Scientist: What surface does this nanobody cover on its target, the archaeal addiction module toxin RelE?

The target sequence is MLNKVLETETFSHLFNTLEREEKEWIKKIIGQLQEDSNVGKPLRFKWFREKKFGGKRLYYLIYEKSGTVLLVAFGAKKEQQKIISHILQNKERYKKIVEN

The starting nanobody is QLQLVETGGGLVKPGGSLRLSCVVSGFINDVAHLAWVRQAPGKELEWVSDISVNFDVPYYADSVKGRFTISTDNAKNTLYLQMSSLKPEDTAVYYCARLIPGSPNEYDYWGQGTQVTVSS

Backbone model:
């Protein structure tokens, strides 16, 4: 069963600002995530993962119960702790949106 | 204010084809996913298809997979539903809707709908 890959409003706006090569890579990763949500490296939790593209990382959340992957951020390594903190602060909000 | 307007509905014989259009206007930068949702007479709303606008990735209900094709033309801010091999059970009002960002099945903006009738 294929996973549905969704995105936050913030990610959608960010995507429109990315370089063509970055957009094409993200689309490739989406294809992988549709087939296997365990792609990428877990960030302390199995449900919070990253995938590296040069000096940047794609960040996404896994909701196995609903078969959903939520794209949440794409940014430089130096921004990682800020991104992680923001996502964890909003974890329950995202869960409610995705599973409700 | 986001607005969605559907066109292209009509009467068609079984086995026929029809293309629905949904013109999107207003604050279109807030749109990540657009959907087609239908309601047959006396029935609940049924999700038909949606598409990621940024990624051009479509999703289909099992009942329409292989017969319907969802697409976008971003230059025209238009969502399409190409329907082929139409069946009487496809008879419904078809709505264009915006998925709430991050939601797999909740919608916050709806068009007025367009009637599709598949009948001999």
């Amino acid at each position: 069963m294929l996973n549905k890959v969704l995105e936050t409003e913030t990610f959608s706006h960010l995507f429109n600002t990315l370089e063509r090569e970055e957009k094409e890579w993200i689309k490739k990763i989406i294809g992988q995530l549709q087939e296997d949500s365990n792609v990428g490296k877990p960030l302390r939790f199995k449900w919070f993962r990253e995938k590296k593209f040069g000096g940047k990382r794609l960040y996404y959340l896994i909701y196995e119960k609903s078969g959903t992957v939520l794209l949440v951020a794409f940014g430089a390594k130096k921004e990682q702790q800020k991104i992680i903190s923001h996502i964890l602060q909003n974890k329950e909000r995202y869960k409610k949106i995705v599973e409700n | 204010q986001l607005q969605l307007v559907e066109t292209g509905g009509g009467l068609v014989k079984p086995g026929g084809s029809l293309r629905l259009s949904c013109v999107v206007s207003g604050f279109i930068n807030d749109v990540a996913h657009l959907a087609w949702v239908r309601q047959a007479p006396g029935k609940e709303l049924e999700w038909v298809s949606d598409i990621s606008v940024n990624f051009d990735v479509p999703y289909y209900a099992d009942s329409v997979k292989g017969r319907f094709t969802i697409s976008t033309d971003n230059a025209k801010n238009t969502l399409y539903l190409q329907m082929s091999s139409l069946k009487p059970e496809d008879t419904a009002v078809y709505y264009c809707a915006r998925l709430i960002p991050g939601s797999p099945n909740e919608y916050d903006y709806w068009g007025q709908g367009t009637q599709v009738t598949v009948s001999s």

Colleague: It covers a strand near the target's N-terminus and the neighboring helices. All structures and binding outcomes here come from a prediction model, not from measurement. Residues are numbered sequentially along each chain, without an antibody scheme.

Scientist: Call the best design so far the parent. How does the binder swap Asn54Asp fare? In CDR2, Asn54 hydrogen-bonds to target Glu7 and Ser12 and rests against Phe15.

Colleague: It is predicted to diminish binding. No reliable pose emerges, but Glu7 probably repels the added negative charge.

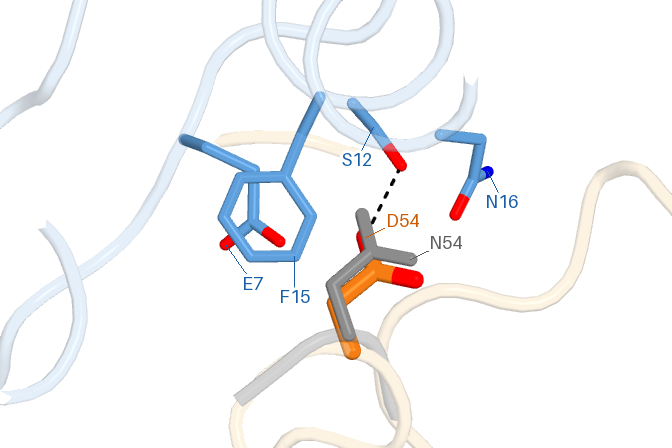
Asn54Asp, with the old side chain gray, the new one orange, and target Glu7, Ser12 and Phe15 blue. Each close-up shows one of several predicted models, with close polar atoms joined by dashes; only those that persist from model to model count as bonds in the text.

Scientist: What about Tyr59Asn? This CDR2 tyrosine lies against target Lys4 and hydrogen-bonds to the backbone of Val5.

Colleague: That design is inferior by the score. Its placement is uncertain, though asparagine may be too short to make both contacts.

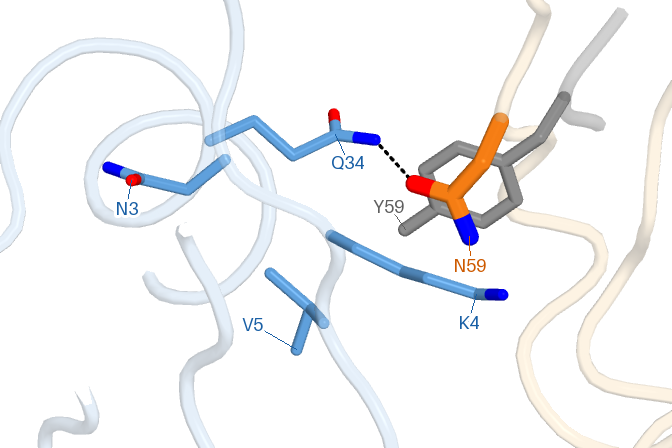
Tyr59Asn beside target Lys4 and Val5.

Scientist: And Tyr59Lys, replacing the same ring against target Lys4?

Colleague: It is expected to be a much weaker binder. The model settles on no pose; plausibly, the two lysines repel, compounding the loss of the ring.

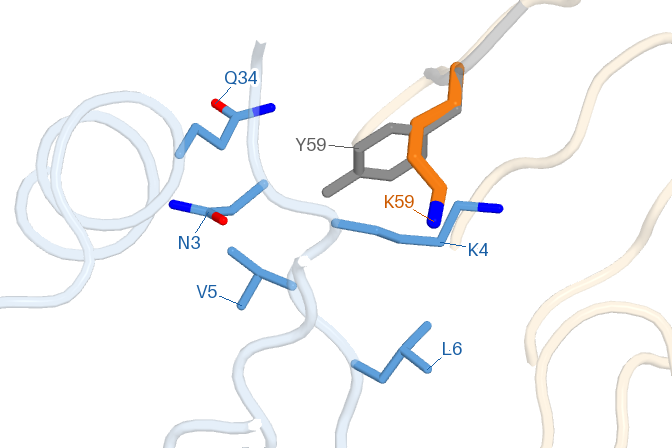
Tyr59Lys laid onto the parent's pose, near target Lys4, Val5 and Leu6.

Scientist: Tyr59His puts a different ring by target Lys4 and Val5. What happens?

Colleague: By the model, it is far less likely to bind. Its contacts are unresolved, but the smaller ring may fall short of the target backbone.

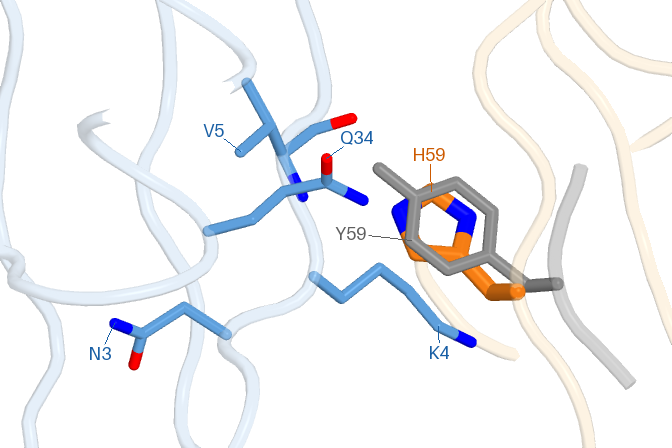
Tyr59His with target Asn3, Lys4 and Val5.

Scientist: And Tyr59Phe, which removes only the hydroxyl from that contact with target Lys4 and Val5?

Colleague: It is inferior by the score, with no dependable pose. That suggests the hydroxyl's hydrogen bond matters, and Tyr59 stays.

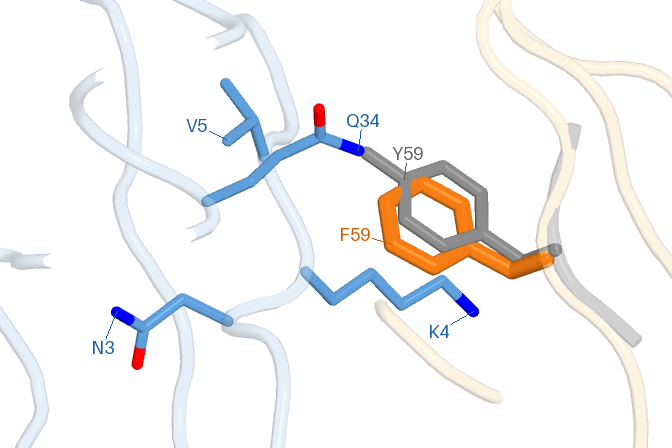
Tyr59Phe with target Lys4, Val5 and Gln34.

Scientist: Also in CDR2, Ser52 just grazes target Glu7. What does Ser52Asp do?

Colleague: It is predicted to diminish binding sharply, so the starting design remains the parent. The geometry is uncertain, but an acid near Glu7 is again the likely problem.

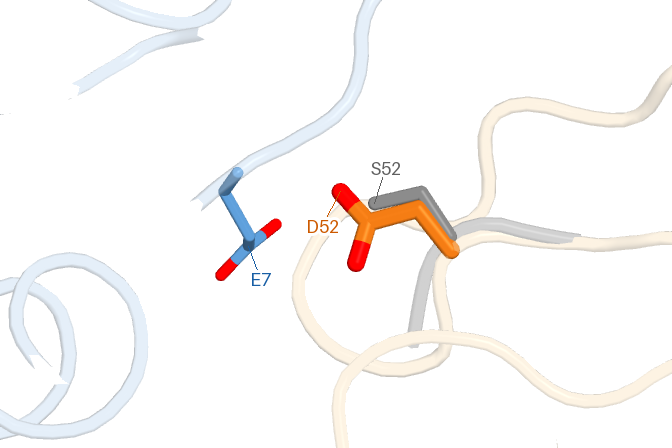
Ser52Asp overlaid on the parent's pose, beside target Glu7.

Scientist: In CDR3, Pro101 sits against target Glu9. How does Pro101Tyr compare?

Colleague: This design is expected to be a stronger binder and becomes the parent. Tyr101 contacts target Thr8, Glu9 and Ser12, so the gain probably comes from covering more surface.

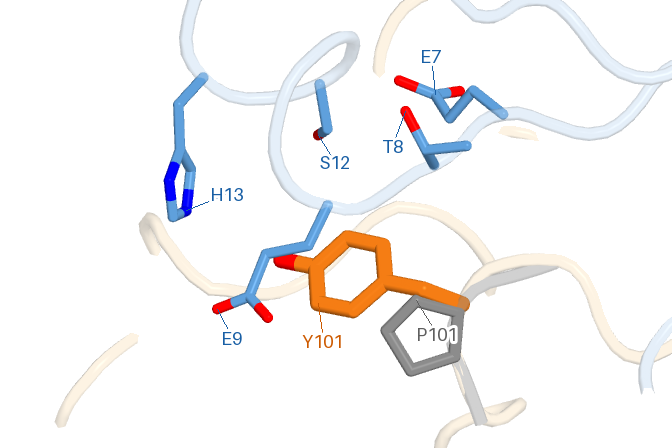
Pro101Tyr with target Thr8, Glu9 and Ser12.

Scientist: What of Tyr101Asp, replacing the ring that lies across target Thr8, Glu9 and Ser12?

Colleague: It is far inferior by the score. No trustworthy pose results; presumably aspartate gives up that coverage and is repelled by Glu9.

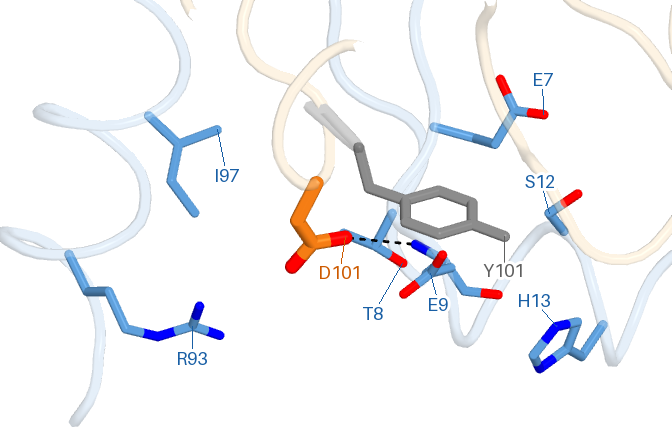
Tyr101Asp among target Thr8, Glu9, Ser12 and His13.

Scientist: In CDR1, His33 leans on target Leu6. What about His33Lys?

Colleague: The model makes it much less likely to bind and cannot place it confidently. A positive charge may be unwelcome beside hydrophobic Leu6 and the target's Lys4.

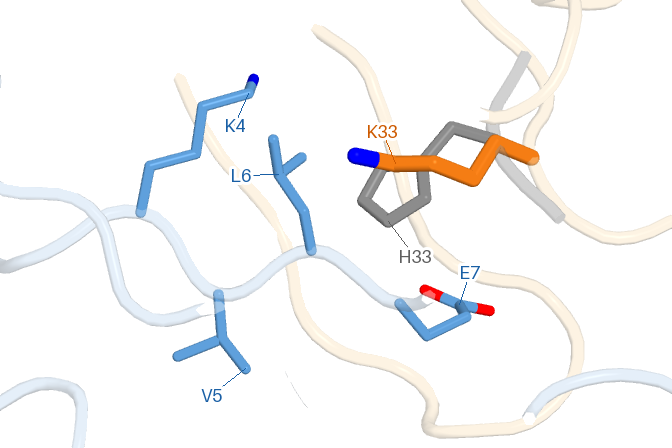
His33Lys near target Lys4 and Leu6.

Scientist: And His33Gln, at that same contact with target Leu6?

Colleague: It is predicted to boost binding and joins Tyr101 in the parent. Gln33 only brushes target Lys4 and Leu6, while binder Asn105 gains a hydrogen bond to target Asn100. The benefit may be indirect, since the local contacts don't explain it.

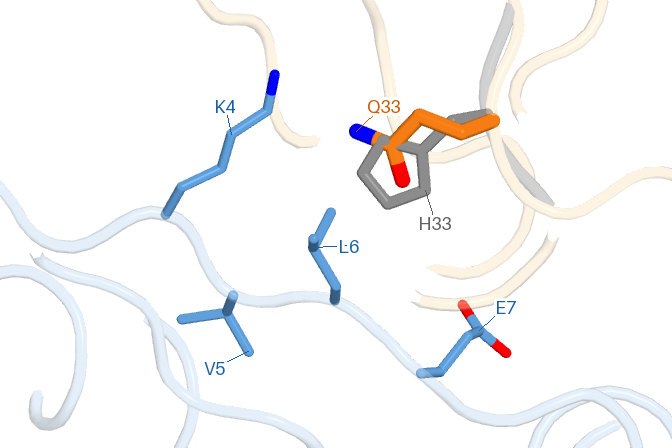
His33Gln near target Lys4 and Leu6.

Scientist: How about Tyr101Asn? In this parent, Tyr101 covers target Thr8, Glu9 and Ser12 and also hydrogen-bonds to His13.

Colleague: A much weaker binder is expected. Asn101 still touches Thr8 and Glu9 and hydrogen-bonds to Ser12, and binder Gln33 settles against target Leu6. However, the His13 bond disappears, as does the one between binder Asn105 and target Asn100. A small amide apparently cannot replace the broad ring.

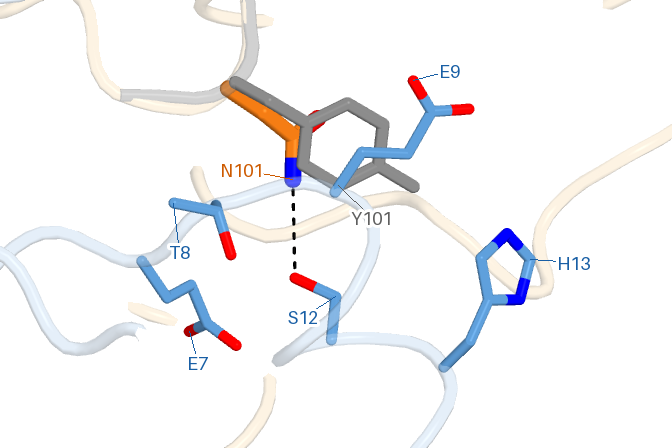
Tyr101Asn with target Thr8, Glu9, Ser12 and His13.

Scientist: The parent's Gln33 lightly touches target Lys4 and Leu6. What does Gln33Leu give?

Colleague: A design far inferior by the score, with no clear pose. Taken with the other swaps here, this suggests that position 33 suits a polar, uncharged side chain.

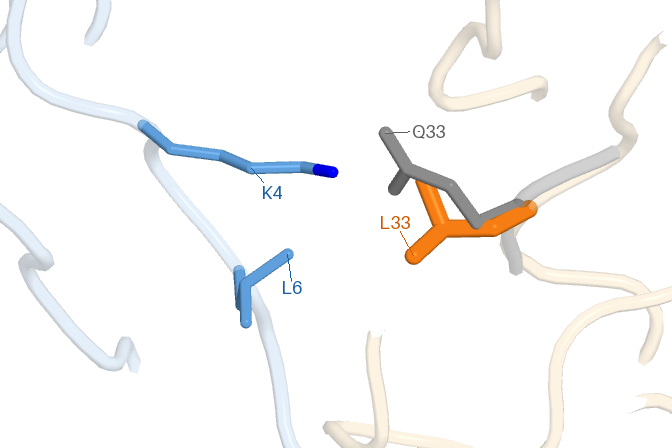
Gln33Leu beside target Lys4 and Leu6.

Scientist: In CDR3, Glu106 rests against target Asn100. And Glu106Ile?

Colleague: It is more likely to bind, by the model, and is carried into the parent. Ile106 hardly reaches Asn100, while binder Gln33 now nestles against target Leu6. Removing the charge or shifting the loop may help, but the contacts leave the cause open.

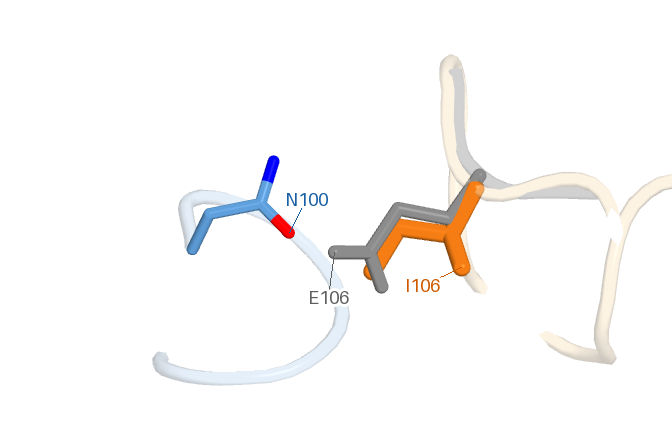
Glu106Ile beside target Asn100.

Scientist: Ser103, in the same loop, skims target Leu6 and Ile97. How does Ser103Trp fare?

Colleague: The swap is predicted to diminish binding greatly. Without a reliable pose, I can only infer that tryptophan is too bulky for the space.

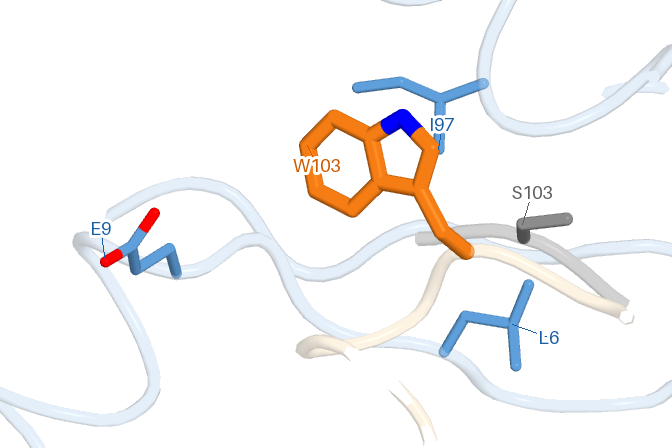
Ser103Trp with target Leu6, Glu9 and Ile97.

Scientist: Its neighbor Gly102 makes a backbone-to-backbone hydrogen bond with target Glu7. What about Gly102Ala?

Colleague: By the score, it is far inferior. Its contacts are uncertain, but even a methyl group may crowd the paired backbones or restrict the loop's shape.

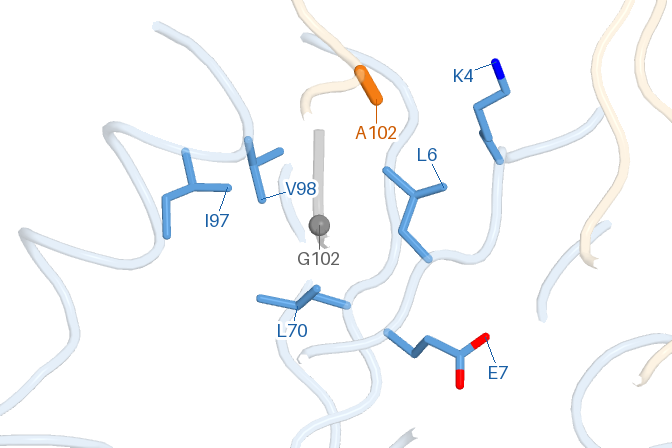
Gly102Ala laid onto the parent's pose, near target Leu6, Glu7 and Ile97.

Scientist: And Gly102Val, at that same backbone pairing with target Glu7?

Colleague: It too is expected to be a much weaker binder, and it lacks a convincing pose. A branched side chain probably meets the same obstacle, so glycine stays.

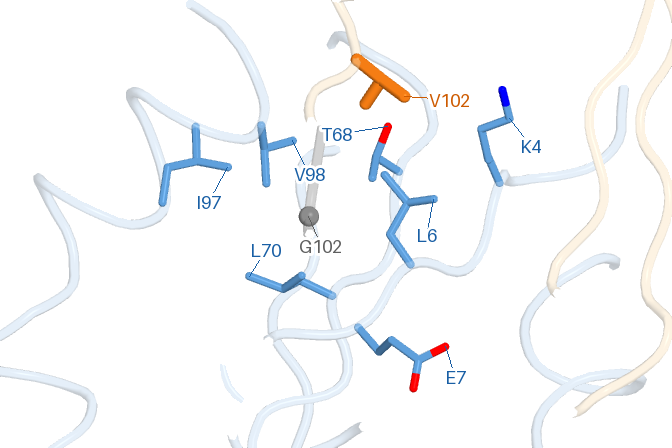
Gly102Val overlaid on the parent's pose, near target Leu6, Glu7 and Leu70.

Scientist: Which design is best overall?

Colleague: His33Gln/Pro101Tyr/Glu106Ile, which is far superior to the start by the score and has a confidently predicted interface.

Its sequence is QLQLVETGGGLVKPGGSLRLSCVVSGFINDVAQLAWVRQAPGKELEWVSDISVNFDVPYYADSVKGRFTISTDNAKNTLYLQMSSLKPEDTAVYYCARLIYGSPNIYDYWGQGTQVTVSS

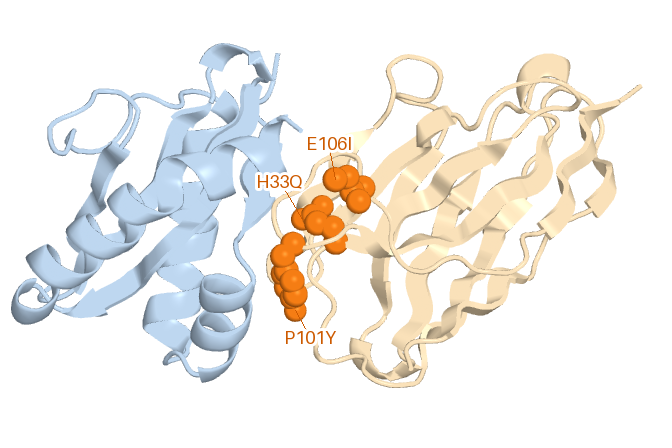
The whole complex, with the target pale blue, the binder pale orange and the His33Gln/Pro101Tyr/Glu106Ile side chains as orange spheres.

Scientist: So what does this target want from a binder?

Colleague: The predictions favor holding the target's strand through its backbone, with binder Tyr59 bonding to Val5 and binder Gly102 to Glu7. They also favor a neutral amide at binder position 54, bonding to target Glu7 and Ser12, and tyrosine at 101, spanning target Thr8, Glu9, Ser12 and His13. Glutamine is preferred at binder position 33, and isoleucine over glutamate at 106, perhaps for indirect reasons.

In the modelled complex, binder Phe55 lies among target Phe11, Phe15, Ile30 and Leu71, binder Asp50 forms a salt bridge with target Lys4, and binder Pro104 contacts target Leu6 and Val98, though no swap tests these three.

The predictions argue against aspartate at binder positions 52, 54 and 101, near the target's glutamates, and lysine at 33 or 59, near its Lys4. They also disfavor leucine at 33, tryptophan at 103, replacing either Tyr59 or Tyr101, and adding a side chain at 102.